# Tuning a minibinder against a mycobacterial short-chain dehydrogenase

The target is a short-chain dehydrogenase from Mycobacterium shottsii, possibly just one domain of the protein. The site combines a largely hydrophobic helical surface with an exposed strand that leads into a loop.

Target sequence: MVAITGAGSGIGRELALLCAQRGADLALCDINDTAVADTAQTARGFGHDVITRRVDVSDPEQMTAFADATLGHFGGVDLLVNNAGVGLIGGFLDTSRKDWDWLVSINVMGVVHGCEAFLPAMIESGRGGHVVNLSSAAGLP

Starting binder, 77 residues: GRLILLVFNAVPEDEEDGGKIKVKPMYVEVDDDDEEIVFESKNYSSTLYRNDDGIWVQDIYDKDGNLLITIIFLILN

Co-folded model of the target and the binder:
Amino acid sequence: MVAITGAGSGIGRELALLCAQRGADLALCDINDTAVADTAQTARGFGHDVITRRVDVSDPEQMTAFADATLGHFGGVDLLVNNAGVGLIGGFLDTSRKDWDWLVSINVMGVVHGCEAFLPAMIESGRGGHVVNLSSAAGLP
Amino acid sequence: GRLILLVFNAVPEDEEDGGKIKVKPMYVEVDDDDEEIVFESKNYSSTLYRNDDGIWVQDIYDKDGNLLITIIFLILN
């Protein structure tokens, strides 16, 4: 069972589809609910269970609700992928203070919120598991 | 080169027996030549190391030495 943030597009979508092809049940989230619903529809075509949620990873309550829904539906998580992230178009000289605050709230705090929401339950389960924290040069200071 | 990793340490939510687990983020500066770094708390320990593929990994153990979780840090260029 695999949970993936930012699964509506890009690497997150491709990873969701690869995991579904490999026989995984999925919990997928993205801020774009239409995009993640499309990923889920395609992923379900491989014959395994998929749930989705609309989640802003910068919001700890939304991330907690996603973890609760995932654990309630599947009973556990084998792999968490903290993939949600944003990039800025243009150079750092064109980047405002608000754009940097937004980037940090997604790329850094999104990983913090994902780990805080899922790791306690994954550790307490005693069944083992993996967490993958993805980062991008465009999203790092 | 040097990297800053956001690692997560398991701690009891309260100090009493049977308390819930909480995780605390911590920034750790690492270098390609650094040896394994060990973190210890009351009921948990972890090691931060670079695996054979050159990927930074944090393994978290209980007090008996059982592996509980593995955190993998993937940096995309």

All structures and binding outcomes here come from computation, and none has been measured.

Binder strand 6 pairs with the target strand, with T70, I72 and L74 making backbone hydrogen bonds along target G129 to S135. Binder L6, F8, I21, V23, P25, L68 and I69 cover the helical surface from target V111 to E124.

Each trial applies swaps to the current lead, the best design so far, and is compared with it. Swaps are always in the binder, and residues numbered above 100 always belong to the target.

## Trial 1: I21F/L74I/L76E

With I21F/L74I/L76E, the design is predicted to bind worse. F21 keeps P120 and I123 but loses E124, including a backbone hydrogen bond. I74 gives up V132, and E76 no longer rests against L134. Strand pairing survives, so thinner side-chain packing may be the cost, though no swap is isolated. The starting design remains the current lead.

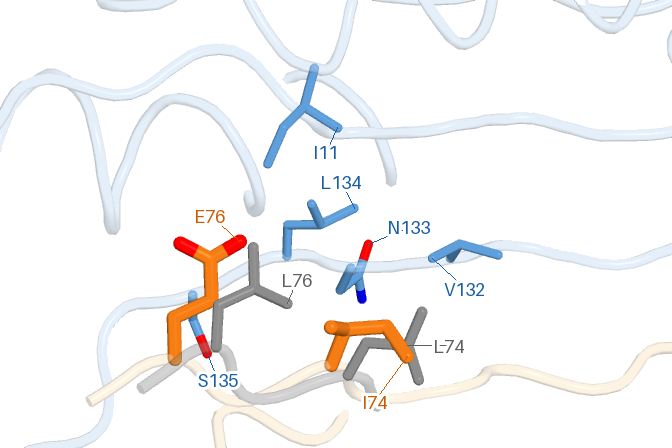
L74I/L76E beside target I11 and V132 to S135, with old side chains gray, new ones orange and target residues blue. Dashes in these pictures mark polar contacts in a single prediction; the text follows the consensus of the predictions, so the two can differ.

## Trial 2: I21K/P25D/Y44M/L74S

I21K/P25D/Y44M/L74S is predicted to bind far worse. The model cannot place this binder reliably, so its new contacts are unknown. Previously, I21 and P25 lay against the helical surface, Y44 grazed I123, and L74 covered V132 and L134. Bringing charged or polar groups to several greasy spots at once plausibly undermines the fit. The swaps are dropped.

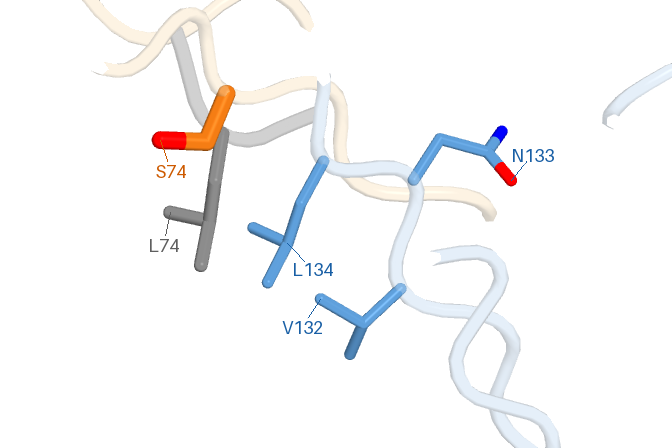
L74S with target V132, N133 and L134.

## Trial 3: P12K

The single swap P12K is predicted to bind better and becomes the current lead. Neither proline nor lysine makes lasting contact with the target from this position in strand 1. Elsewhere, binder Y44 settles against I123, while I21 loses its hydrogen bond to E124. Proline fits strands poorly, so removing it may help indirectly through the binder's fold.

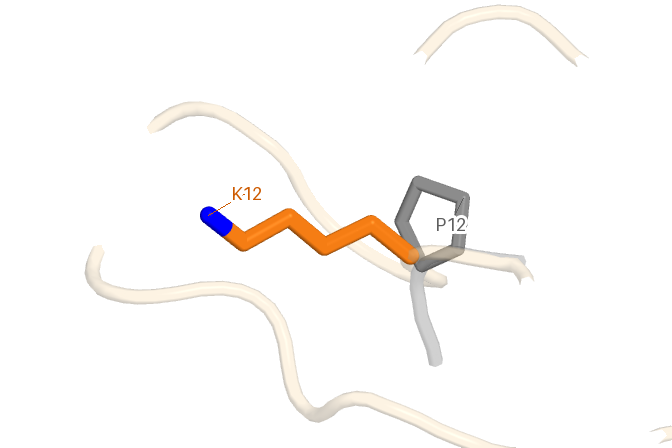
P12K, with no target residue near enough to be drawn.

## Trial 4: L3S/F8Q/N9L/E36P

Adding L3S/F8Q/N9L/E36P gives a design predicted to bind better, and all four swaps are carried forward. Only position 8, in strand 1, steadily touches the target. F8 reached V111, V112, C115 and L119, whereas Q8 keeps just C115 and L119. Meanwhile, binder L6 gains V111 and V23 gains C115. Losing the bulky ring may let these neighbours settle in, but the other swaps could equally account for the gain.

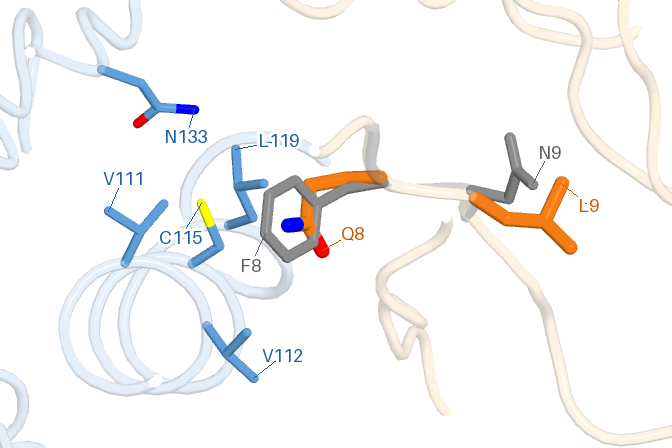
F8Q/N9L with target V111, V112, C115, L119 and N133.

## Trial 5: Y27L/I75N/N77S

Y27L/I75N/N77S is predicted to bind better, and this design takes over as the current lead. L27, in strand 2, loses the tyrosine's faint contact with V108. At the end of strand 6, N75 brushes S135, S136 and A137, where isoleucine brushed only S135. S77 sits more firmly against A137, and binder L74 gains another hydrogen bond to S135. Small polar residues may suit this serine-rich stretch, although the credit belongs to the set.

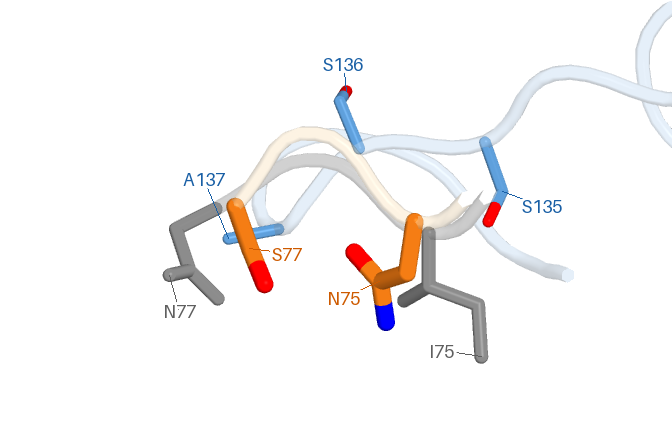
I75N/N77S beside target S135, S136 and A137.

## Trial 6: Q8P/I72T/S77I

The swaps Q8P/I72T/S77I are predicted to make the design bind worse and are discarded. P8 and I77 keep their predecessors' contacts. T72 holds its backbone bonds to V131 and N133 but loses isoleucine's contact with V132. The smaller, more polar side chain may cover that valine poorly, and proline could also strain strand 1.

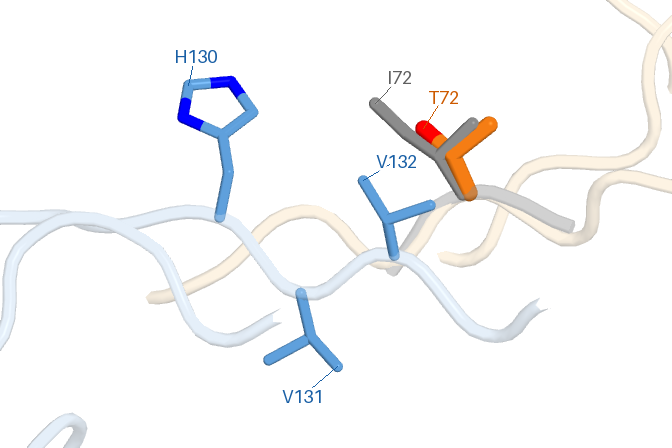
I72T with target H130, V131 and V132.

## Trial 7: K22E

K22E leaves predicted binding about the same. Both residues only graze P120 from strand 2, so the charge here seems to matter little. The current lead keeps K22.

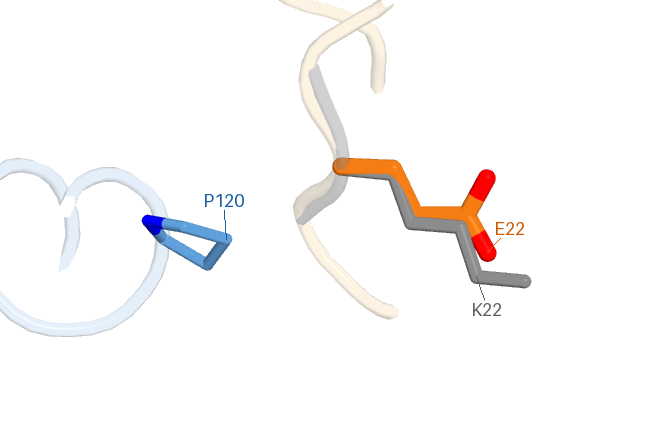
K22E near target P120.

## Trial 8: I72T/N75I/S77V

The I72T/N75I/S77V variant is predicted to bind worse and is set aside. T72 again loses V132. I75 retreats to a light touch on S135, V77 only skims A137, and binder L74 loses its added bond to S135. This reverses contacts gained in trial 5, so either the lost packing or the looser tail could be responsible.

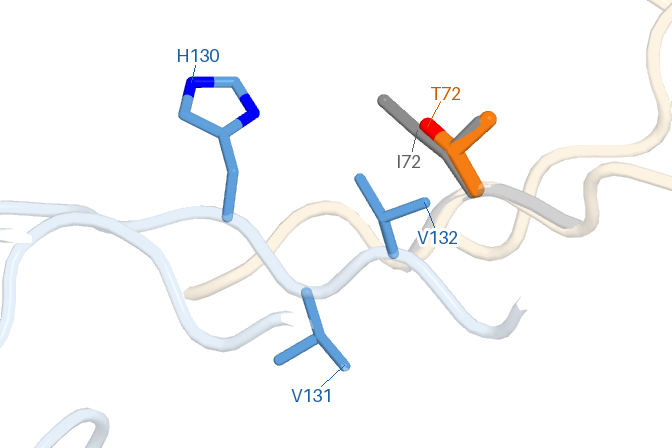
I72T alongside target H130 to V132.

## Trial 9: Q8L/I21H/Y44W/I72L

With Q8L/I21H/Y44W/I72L, the binder is predicted to bind far worse, so the current lead stays. Every swap sheds a contact: L8 loses L119, H21 loses E124, W44 leaves I123, and L72 loses V132. Leucine is as greasy as isoleucine but branches differently, which suggests that shape matters at position 72. Its share of the decline is unknown.

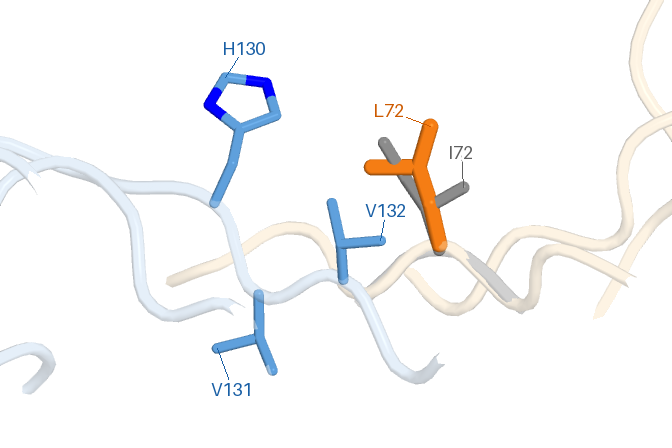
I72L with target H130, V131 and V132.

## Trial 10: T70G

Predicted binding is essentially unchanged by T70G, which is not adopted. Glycine loses threonine's contact with H130 but keeps the backbone bonds to G129 and V131, and binder I72 now reaches H130. Position 70 appears to contribute mainly through its backbone.

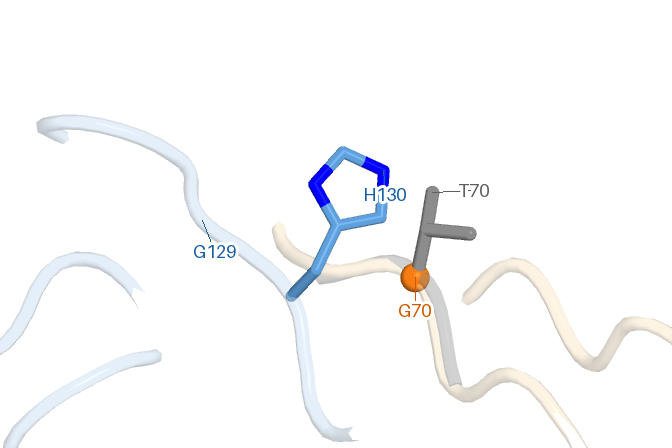
T70G beside target G129 and H130.

## Trial 11: V23F/P25I/I69T

V23F/P25I/I69T is predicted to bind far worse and is rejected. I69 nestled among L119, M122, I123 and G129, where helix meets strand, but T69 only skims them. F23 keeps L119 while trading C115 and E116 for P120 and I123. I25 still touches V112. An underfilled hydrophobic hollow and an oversized ring at position 23 are both plausible causes.

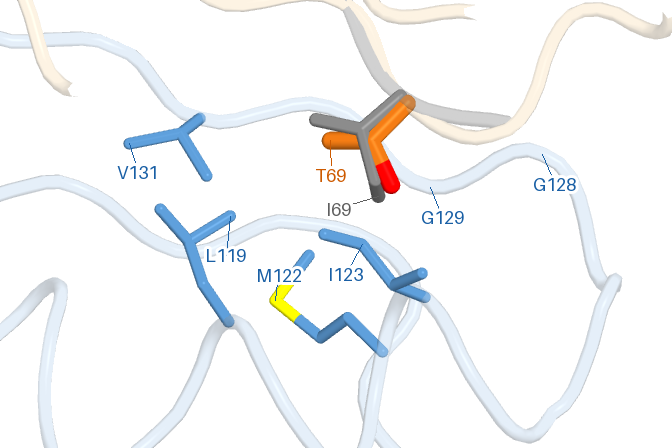
I69T among target L119, M122, I123, G129 and V131.

## Trial 12: L74F

L74F is predicted to bind about as well as the current lead, which keeps its leucine. Phenylalanine retains L134 and the backbone pairing with N133 and S135, but loses V132 and the added S135 bond. Those contacts seem dispensable when a large hydrophobic side chain still covers L134.

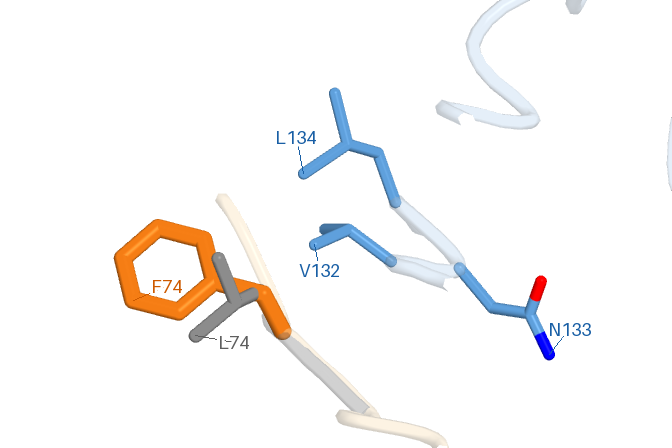
L74F with target V132, N133 and L134.

## Trial 13: Q8M

Q8M makes no appreciable difference to predicted binding, and Q8 stays. Methionine keeps C115 and L119 and adds V112, without evident benefit. This position apparently accepts a flexible, unbranched side chain, whether polar or hydrophobic.

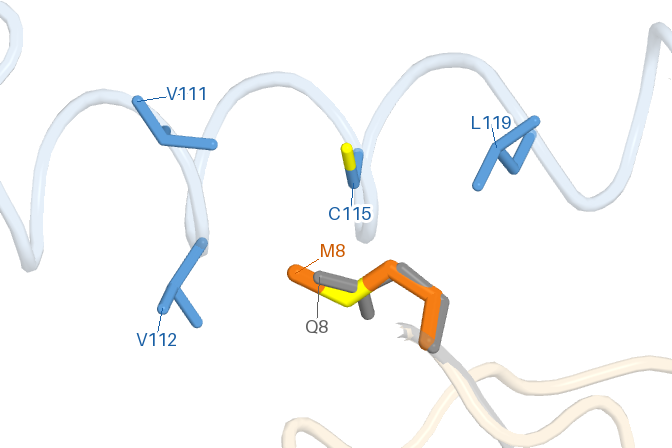
Q8M facing target V111, V112, C115 and L119.

## Trial 14: I71P

On its own, I71P is predicted to bind far worse and is dropped. Proline still touches V131, as isoleucine did, but the neighbouring binder T70 loses its backbone pairing with V131 and exchanges its packing against H130 for a hydrogen bond. Proline has a constrained backbone and no amide hydrogen, so it probably distorts the strand that docks onto the target.

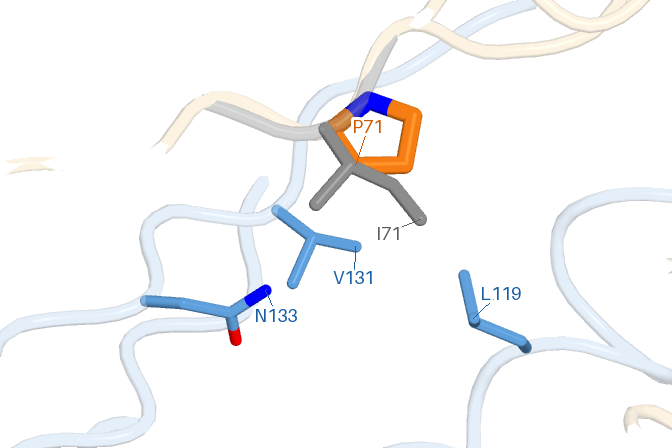
I71P with target L119, V131 and N133.

## Trial 15: P25W/L74N/L76M

The P25W/L74N/L76M design is predicted to bind far worse and goes no further. W25 keeps V112. N74 still meets N133 and L134 but loses V132 and its hydrogen bonding to S135. L76 lay against target I11 and L134 and bonded to S135, whereas M76 makes no lasting contact. The end of the paired strand seems to peel away, though the bulky tryptophan may also contribute.

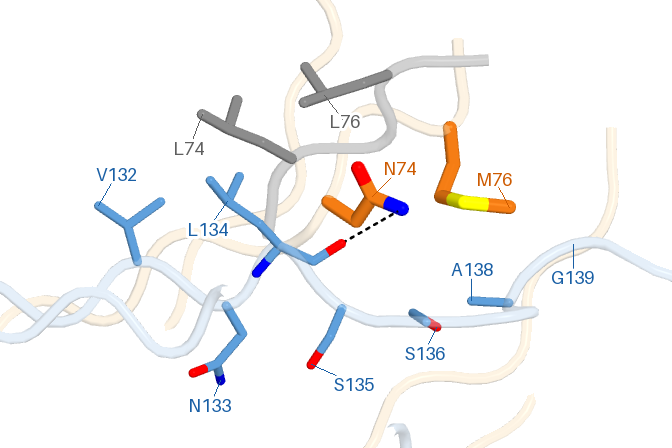
L74N/L76M near target V132 to S136.

## Trial 16: L74T

L74T is predicted to bind worse, so L74 is retained. Threonine preserves the hydrogen bonds and still touches L134, but loses V132. Phenylalanine lost V132 without penalty, so that contact alone cannot explain the result. More likely, this position needs hydrophobic bulk, which threonine lacks.

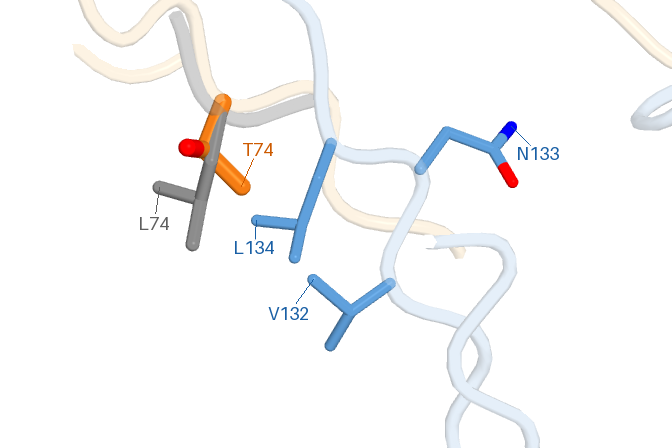
L74T beside target V132, N133 and L134.

## Trial 17: Q8D/A10P/K22Y/I72A

Combining Q8D/A10P/K22Y/I72A yields a design predicted to bind far worse, and it is discarded. A72 keeps its backbone bonds but loses V132. D8 brings a charge against C115 and L119, a poor chemical match. P10 presses closer to I123 than alanine did but puts proline into strand 1. Y22, like lysine, only grazes P120. These effects cannot be separated.

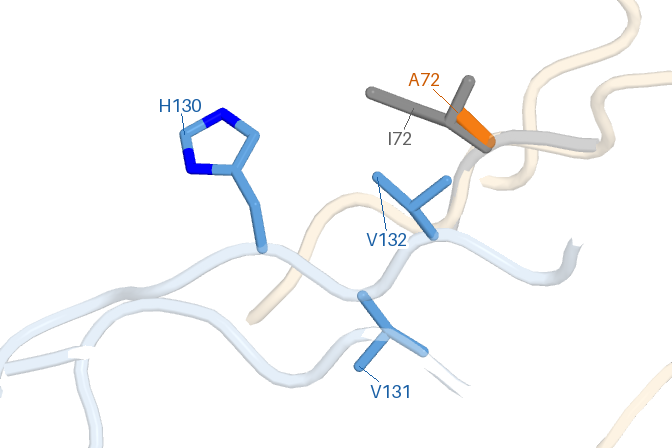
I72A with target H130, V131 and V132.

## Trial 18: L6I/L68Y/F73W/N75A

L6I/L68Y/F73W/N75A is predicted to bind far worse, leaving the current lead in place. I6 shifts from V111 and V112 to V108. A75 brushes only S135, and binder L74 loses its added bond there. Y68 keeps I123 and gains a backbone bond to G129, while W73 leans more firmly on N133. These gains apparently fail to offset the losses at the helix and tail.

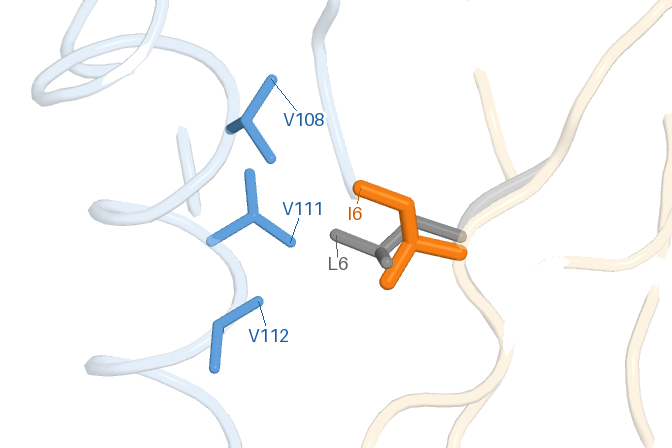
L6I with target V108, V111 and V112.

## What this target wants from a binder

The best design overall comes from trial 5 and carries L3S/F8Q/N9L/P12K/Y27L/E36P/I75N/N77S. It is predicted to bind far better than the starting design, and its interface is modelled with confidence.

Final sequence: GRSILLVQLAVKEDEEDGGKIKVKPMLVEVDDDDEPIVFESKNYSSTLYRNDDGIWVQDIYDKDGNLLITIIFLNLS

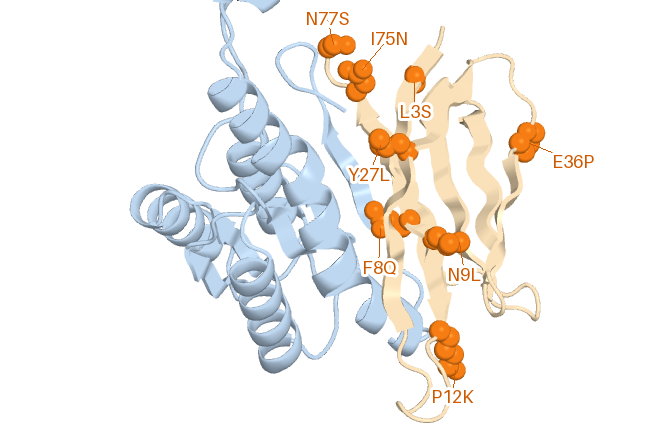
The whole final complex, with the target pale blue, the binder pale orange and side chains that differ from the start as orange spheres.

The predictions favor an undistorted binder strand that pairs with target G129 to S135 through positions 70, 72 and 74. Position 70 needs little beyond its backbone, while 74 wants a large hydrophobic side chain such as leucine or phenylalanine. Isoleucine looks preferable at 72, against V132, although it was only replaced alongside other swaps.

On similarly grouped evidence, the models favor aliphatic L6, I21, V23 and I69 over the helical surface, L76 against L134, and small polar residues at 75 and 77 near the target's loop. Position 8 accepts glutamine or methionine, and 22 tolerates either charge. Away from the interface, lysine is preferred to proline at 12.

The predictions argue against proline in the pairing strand and small polar residues at 74 and, less conclusively, against charges on the hydrophobic helical surface or bulky rings in place of its compact binder partners.